An isoleucine on an exposed strand of YajD, a putative HNH nuclease from Bacillales, offered a binder two things at once: a backbone to pair with and a hydrophobic side chain to cover. A 77-residue minibinder began with its first strand laid alongside it. All structures and binding outcomes described here came from computation, and none from experiment.

Target sequence: MKFVKEHNMNNTTQKKICSNCGKVIPYTATCECKKKANRLRNAEKDKRKPEEKKFFNSTRWKKLRKRIMDRDGGYCQRCLIKYNIITTSSLEAHHIKPRNKYPELRWNVDNLVTLCKSCNTSIGTKEELDFPFEMPNDDERGYVL

Starting binder, the first lead: MKRKMKMSYKGKSLLFTPLNKNEAELTVRDPKDPDGEPEIYYLTLEEVKEYAAKFKAEGDLRMYRRFMLLIKVVESS

Folding the sequences together gives this model.
Amino acid sequence: MKFVKEHNMNNTTQKKICSNCGKVIPYTATCECKKKANRLRNAEKDKRKPEEKKFFNSTRWKKLRKRIMDRDGGYCQRCLIKYNIITTSSLEAHHIKPRNKYPELRWNVDNLVTLCKSCNTSIGTKEELDFPFEMPNDDERGYVL
Amino acid sequence: MKRKMKMSYKGKSLLFTPLNKNEAELTVRDPKDPDGEPEIYYLTLEEVKEYAAKFKAEGDLRMYRRFMLLIKVVESS
């Protein structure tokens, strides 16, 4: 059996011109200008993730989330109002005005409603509900500052 | 139109449709096979109460509370 170890003719000696910045680079390489752009984008994502994790992991948020779910009966309000279905799985407390654009409203119980994950995704960041939600009577559900 | 109740349990989608004040239809679907044929079961209110008690005894308070709500949904049909 003949051992023909073919020289791995790779493209490390060939060159190309980056279409973005015009620098000559090895054919198999990614231009540094593109690597820099990716690093900047990843750094911005990393900055937001720590703040977001801190907020949703906070004791204040966990207490508020439970309070909203108790206020709303432990089921998705959109499923109930739009479809007359009580959905009790995968519940989230949804910010009606999104937290990133309206940070002053992030603790406001009037800005929160219980939705299942599917309904939360369907509404997304639209800044309004697509169903007629009425806040419960304060006398019956307690007051939140 | 009678109010239905939906939950997830052990990776299945459970839809309870009250038939009257004493009975409900349970439709079980695999969310990974949405076009598949569902499994259909029929439960009496007494059976729902028995399941609620079983979940409480097992310490599954989430399912206990869901089935206690289901009792109210069926009774109000």
């Amino acid at each position: 059996m003949k051992f023909v170890k073919e020289h791995n003719m790779n493209n490390t000696t060939q060159k190309k011109i980056c279409s973005n910045c015009g620098k000559v680079i090895p054919y198999t390489a990614t231009c540094e200008c593109k690597k820099k752009a990716n690093r900047l984008r990843n750094a911005e994502k990393d900055k937001r993730k720590p703040e977001e994790k801190k907020f949703f992991n906070s004791t204040r948020w966990k207490k508020l989330r439970k309070r909203i779910m108790d206020r709303d009966g432990g089921y998705c309000q959109r499923c109930l109002i739009k479809y007359n279905i009580i959905t009790t799985s995968s519940l989230e407390a949804h910010h009606i005005k999104p937290r990133n654009k309206y940070p002053e409203l992030r603790w406001n119980v009037d800005n929160l409603v219980t939705l299942c994950k599917s309904c939360n995704t369907s509404i997304g960041t639209k800044e309004e509900l697509d169903f007629p939600f009425e806040m419960p009577n304060d006398d019956e559900r307690g007051y939140v500052l | 139109m009678k109010r239905k109740m939906k939950m997830s349990y052990k990776g299945k989608s459970l839809l309870f449709t009250p038939l009257n004040k004493n009975e409900a239809e349970l439709t079980v679907r695999d969310p990974k096979d949405p076009d598949g044929e569902p499994e259909i079961y029929y439960l009496t209110l007494e059976e729902v109460k028995e399941y609620a008690a079983k979940f409480k005894a097992e310490g599954d308070l989430r399912m206990y509370r869901r089935f206690m709500l289901l009792i109210k949904v069926v009774e109000s049909s």

The first variant carried K4A, in the binder's first strand, where K4 made backbone hydrogen bonds with target N84 and I86. It was predicted to bind more weakly than the start. Alanine kept both bonds, and the binder shifted so that its K2 backbone also reached N84. The contacts did not explain the loss, though alanine's low preference for strands may have contributed.

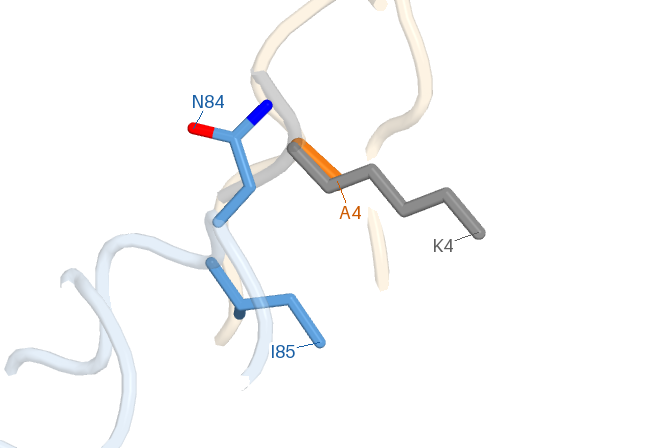
K4A is shown near target N84 and I85, with the old side chain gray, the new one orange and target residues blue. Each close-up shows one of several predicted models, with close polar atoms joined by dashes; the discussion ignores those that don't recur across predictions.

K2N and M7Q changed a loop residue that grazed target N84 and a strand residue that grazed target T88 and S89. The pair scored far below the start. Both new residues stayed at the margin, but the binder moved, and its M1 and K4 lost their backbone bonds to N84. Fraying at this end of the pairing was a plausible cause.

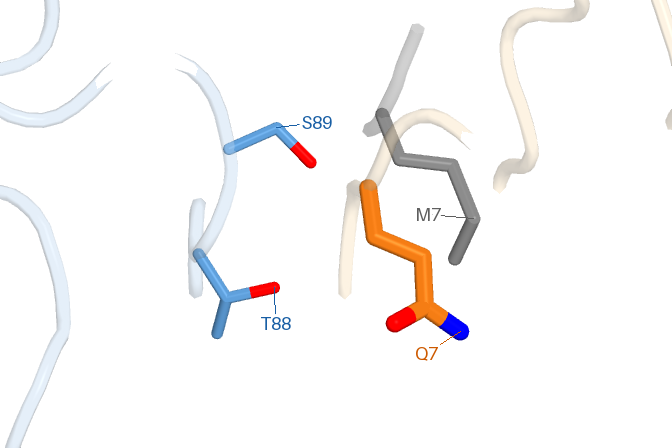
M7Q is shown beside target T88 and S89.

K6I replaced a strand lysine whose backbone paired with target I86 and T88, while S77N changed the binder's C-terminus, which had no lasting contact. Predicted binding was essentially unchanged, and the start remained the current lead. I6 kept the pairing and leaned against target I85 and T87, so extra nonpolar contact here apparently brought little.

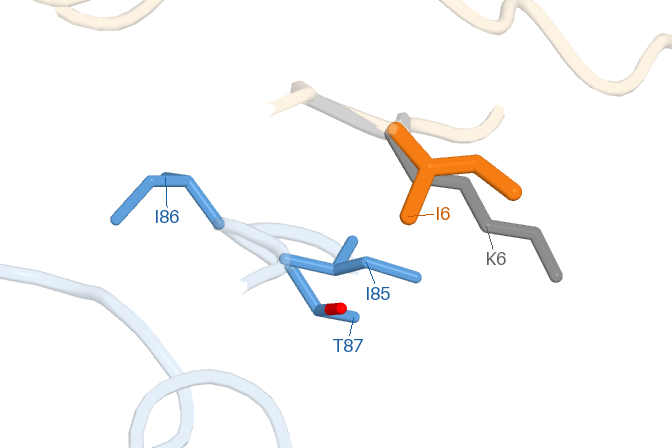
K6I is shown with target I85, I86 and T87.

K2Y and R3K altered the binder's N-terminal loop, where K2 only brushed target N84 but R3 lay against target L80, N84 and I86 and hydrogen-bonded to N84. The variant was expected to reduce affinity greatly, and it could not be placed reliably on the target. Lysine may have been a poor substitute for arginine's broad guanidinium group, although the tyrosine could also have been responsible.

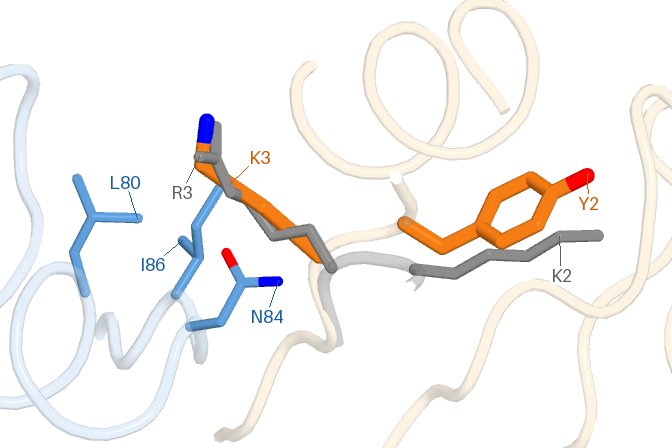
R3K and K2Y are overlaid on the earlier pose, near target L80, N84 and I86.

K4A then returned together with K6E, replacing two lysines that held the target strand through their backbones. This variant was predicted to boost binding and became the current lead. A4 paired only with target I86. E6 kept its pairing with I86 and T88, rested against T87, and added a backbone hydrogen bond to T88 and a hydrogen bond to S89. Since K4A alone had scored lower, the gain probably came from glutamate, whose carboxylate suits the hydrogen-bond donors of this target loop.

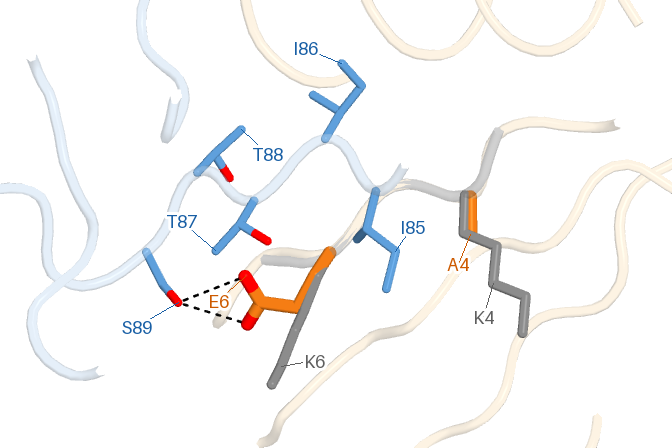
K6E and K4A are shown along target residues I85 to S89.

S8G removed a first-strand side chain that skimmed target S89, and E39D shortened a fourth-strand residue with no stable target contact. Predicted binding fell far below that of the current lead, and no dependable arrangement of the complex emerged. Glycine may have loosened the pairing strand, but its effect could not be separated from that of the aspartate.

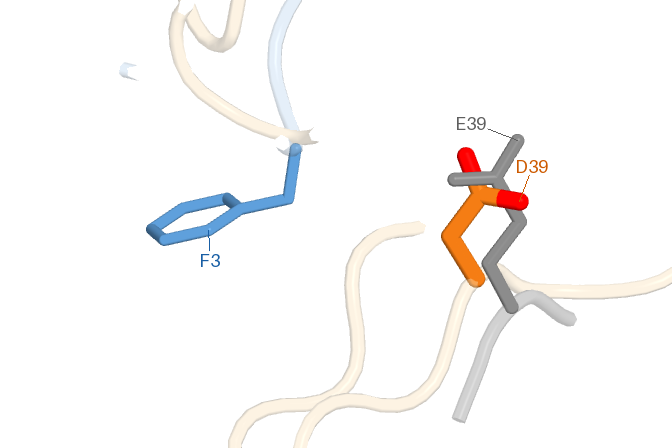
E39D is overlaid on the earlier pose, with target F3 drawn.

R3E reversed the charge of the binder arginine that covered target L80, N84 and I86. This single substitution was predicted to diminish binding sharply, leaving the binder's position uncertain. The lead evidently depended on that arginine, and a shorter, acidic side chain probably could not both cover the hydrophobic pair and bond to N84.

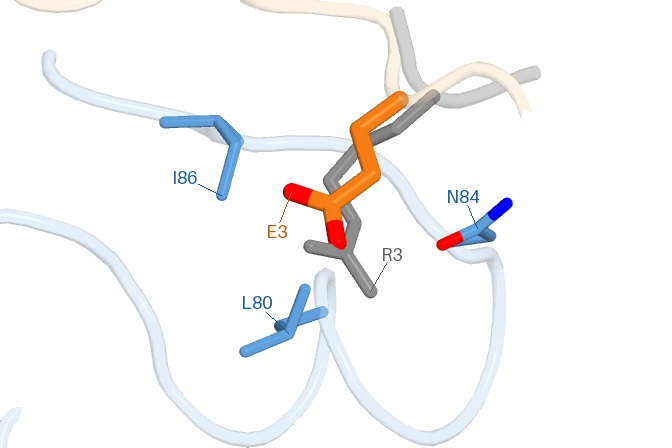
R3E is overlaid on the earlier pose, beside target L80, N84 and I86.

K2P replaced a loop lysine whose backbone was by then hydrogen-bonded to target N84. The variant scored above the current lead and took its place. In the shifted complex, proline covered target L80 and I86. Binder R3 gave up those contacts and exchanged its hydrogen bond to N84 for backbone pairing, while binder L69 reached I86. The ring likely supplied a compact nonpolar surface and stiffened the loop.

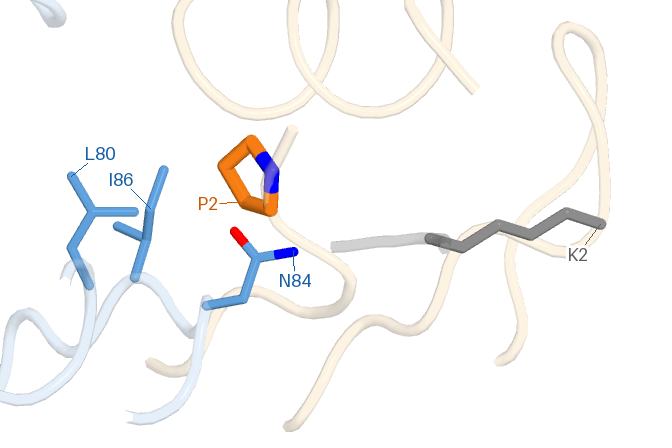
K2P is shown with target L80, N84 and I86.

R3F was combined with G36M, at a loop position without lasting target contact. Binder R3 now paired with and lay against target N84, and also bonded to the backbone of target Y83. The substitutions were expected to reduce affinity. The binder shifted, and phenylalanine kept the N84 contacts but lacked the Y83 bond. Its rigid bulk, or the loss of a flexible loop glycine, might have been the cause.

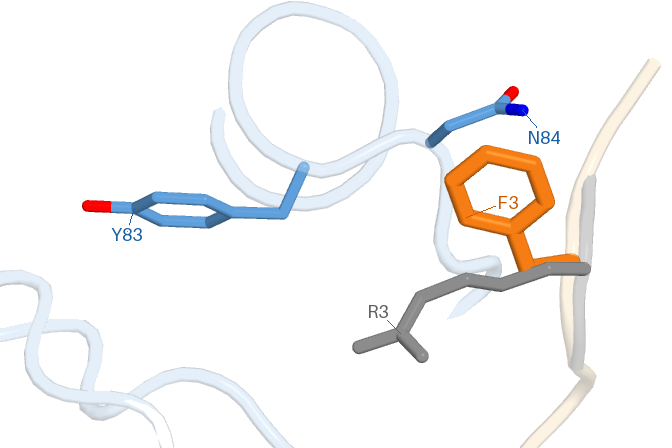
R3F is shown next to target Y83 and N84.

R3L changed the same arginine, with its contacts to target Y83 and N84, alongside D33T in a loop that did not engage the target. This variant scored about level with the current lead and was not adopted. Leucine also kept the N84 contacts without the Y83 bond. That bond therefore seemed dispensable, as did arginine itself once binder P2 covered the hydrophobic patch.

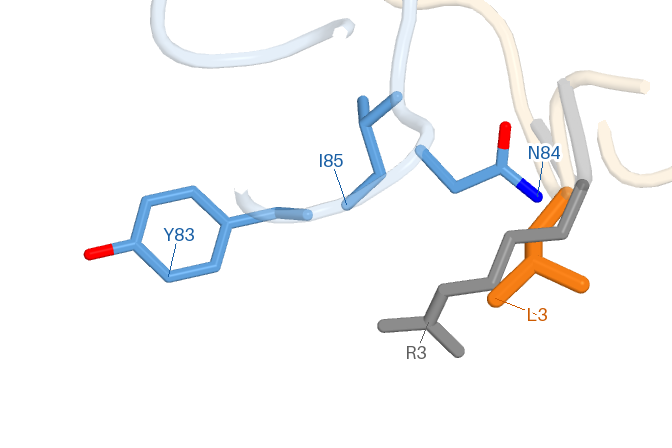
R3L is shown with target Y83, N84 and I85.

P2R replaced the proline lying on target L80 and I86, and F55T altered a first-helix residue with no regular target contact. The variant was predicted to bind more weakly. Binder R2 made a backbone bond to target N84 and R3 returned to L80 and I86, while M1 and R3 lost their backbone bonds to N84. This reversion suggested that proline had organized the loop, though F55T may also have disturbed the fold.

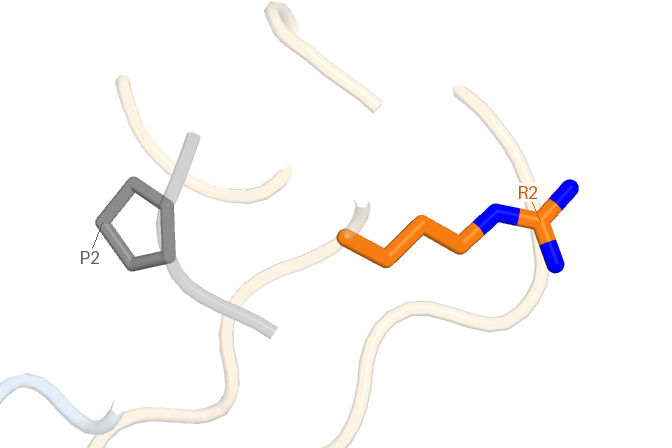
P2R is shown with no target residue close enough to be drawn.

L14V shortened a second-strand residue that made no sustained target contact, and K72T replaced a second-helix lysine that just reached target L145. Together they scored far below the current lead. The binder moved, and neither new residue engaged the target. The contacts left so large a loss unexplained; poorer internal packing or threonine's low helix preference were possibilities.

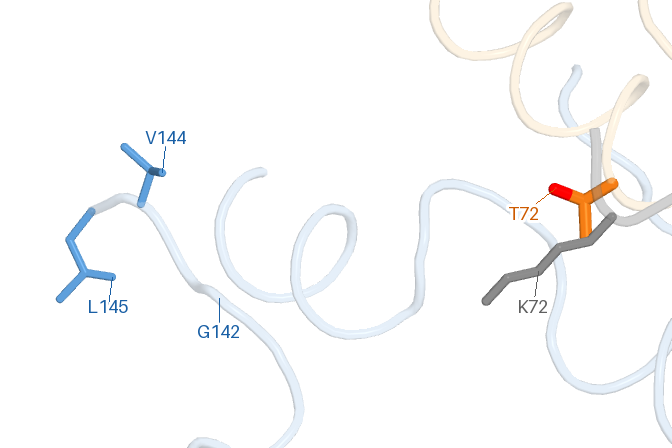
K72T is shown with target G142, V144 and L145.

A4M and M5F enlarged neighboring strand residues, the first paired with the backbone of target I86 and the second resting on its side chain. They were predicted to diminish binding. Both contacts survived, M4 added one with target I85, and binder Y51 met the target's M1 as the complex rearranged. More contact did not mean a better fit, perhaps because the added bulk displaced the strand.

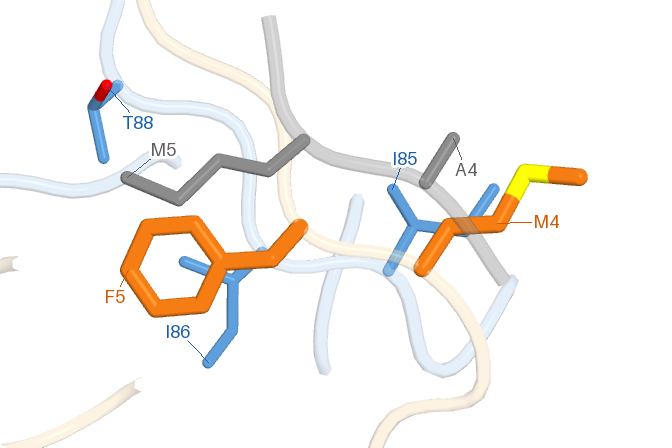
A4M and M5F are shown against target I85, I86 and T88.

E6L removed the glutamate that hydrogen-bonded to target T88 and S89, and L69V shortened a second-helix leucine touching target Y75, I86 and Y143. A large drop in affinity was expected. L6 retained the strand pairing and T87 contact but none of the carboxylate's bonds. V69 left Y75 and I86, touching target Y143 and L145, and binder P2 also met Y143. Both the lost polar bonds and the reduced cover over I86 could have mattered.

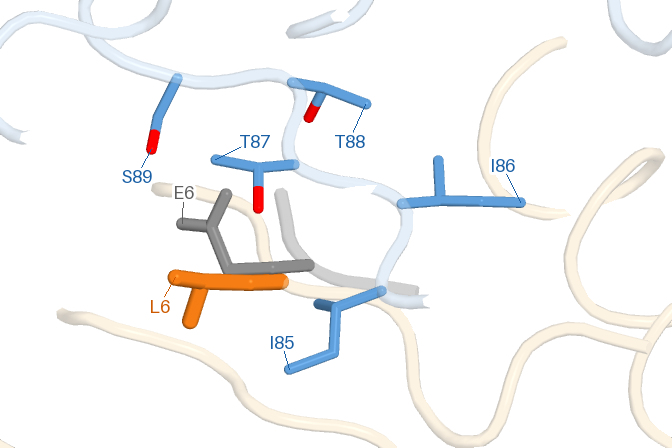
E6L is shown along target residues I85 to S89.

M1P changed the binder's first residue, whose backbone bonded to target N84. With it came R66K, at a second-helix arginine that lay against target T88 and bonded to its side chain and backbone. The variant was predicted to bind more tightly and became the current lead. P1 kept the N84 bond, and K66 kept the T88 contacts except the backbone bond. No new contact explained the gain; a stiffer terminus or better seating of the shifted binder was possible, and neither substitution could be credited alone.

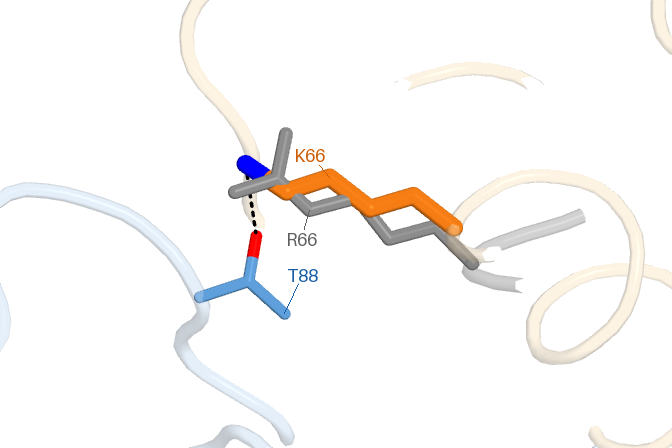
R66K is shown beside target T88.

R3Y and E6L replaced the arginine paired with target N84 and the glutamate bonded to target T88 and S89. The result scored far below the current lead. Tyrosine preserved the N84 contacts, but leucine again lacked the carboxylate's bonds, and binder K66 lost its bond to T88, although S8 gained one to S89. Two large losses sharing E6L pointed toward the glutamate, without isolating it.

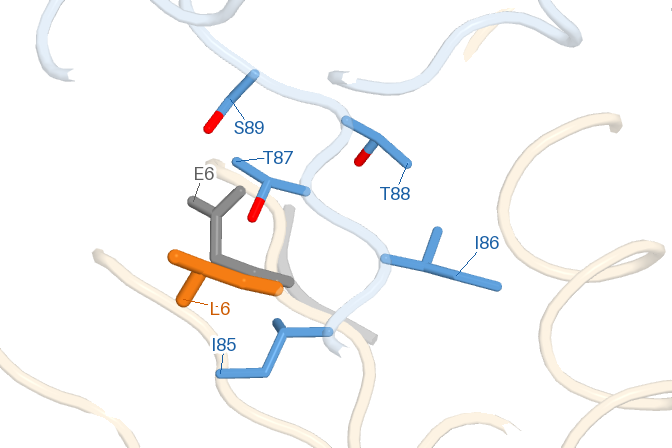
E6L is shown with target I85, I86, T87, T88 and S89.

E6K restored the original lysine in place of that glutamate at target T88 and S89, while K72Q changed a helix residue by then without stable contact. The pair was expected to reduce affinity. K6 stayed paired and lay against target I85 and T87, and Q72 grazed target Y143, V144 and L145. Binder K66 switched its bond to the backbone of T88, and L69 left I86. Lysine cannot accept hydrogen bonds as a carboxylate does, which probably contributed.

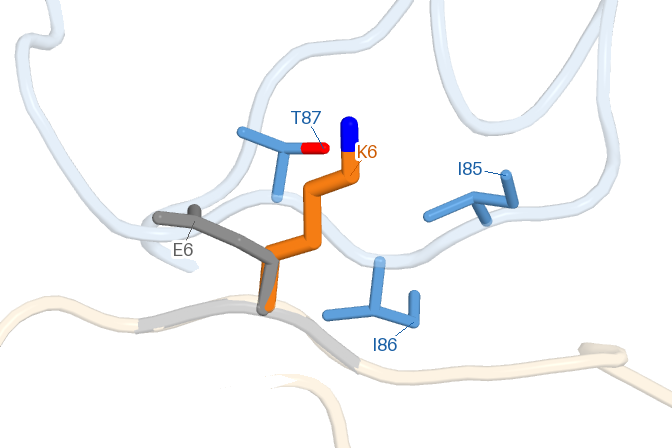
E6K is shown near target I85, I86 and T87.

K66Q and K72Y replaced two second-helix lysines, the first touching and bonding to target T88 and the second making no consistent contact. The variant was predicted to bind more weakly than the current lead. In the shifted complex, Q66 kept the hydrogen bond but no longer rested against T88, and Y72 found no partner. Glutamine's shorter nonpolar stem may have mattered, as may the removal of two positive charges.

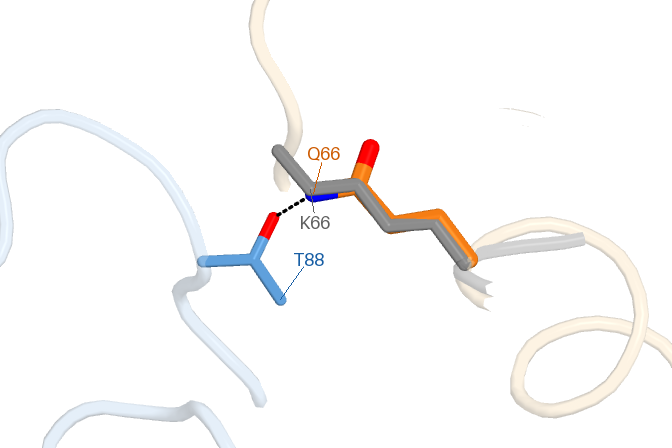
K66Q is shown beside target T88.

The best design overall carried M1P, K2P, K4A, K6E and R66K. It scored far above the start, and its interface was modelled with confidence.

Final binder: PPRAMEMSYKGKSLLFTPLNKNEAELTVRDPKDPDGEPEIYYLTLEEVKEYAAKFKAEGDLRMYRKFMLLIKVVESS

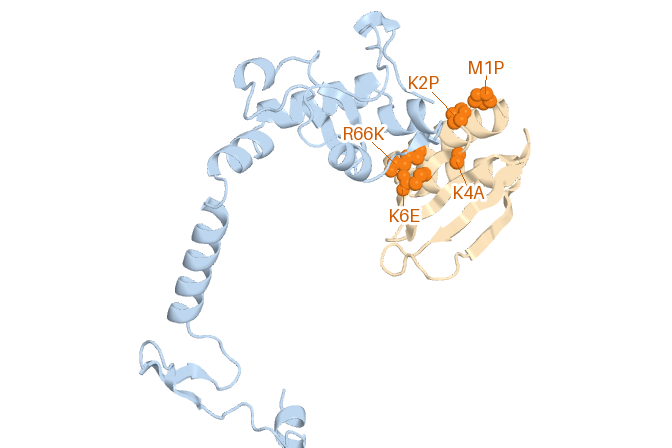
The final complex is shown with the target pale blue, the binder pale orange and side chains that differ from the start as orange spheres.

The predictions favored a binder that paired its backbone with target N84, I86 and T88 through positions 3, 4 and 6. Around target I86 they favored nonpolar cover from proline at binder position 2, methionine at 5 and leucine at 69, the last also reaching target Y75. At the polar end, they preferred glutamate at 6 to accept hydrogen bonds from target T88 and S89, and a long basic side chain at 66 against T88. Proline at 1 and alanine at 4 belonged to the best design, but neither showed a benefit alone. Position 3 appeared to need arginine until P2 took over the hydrophobic patch, after which leucine was tolerated.

The predictions disfavored an acid at 3 while that position covered the patch. They also went against variants that gave up P2 or E6, put an aromatic ring at 3, enlarged 4 and 5 together, placed glycine at 8 or shortened 69, though those lessons came from paired substitutions. Even changes with little direct contact brought large predicted losses, suggesting that the fold supporting the paired strand also needed preserving.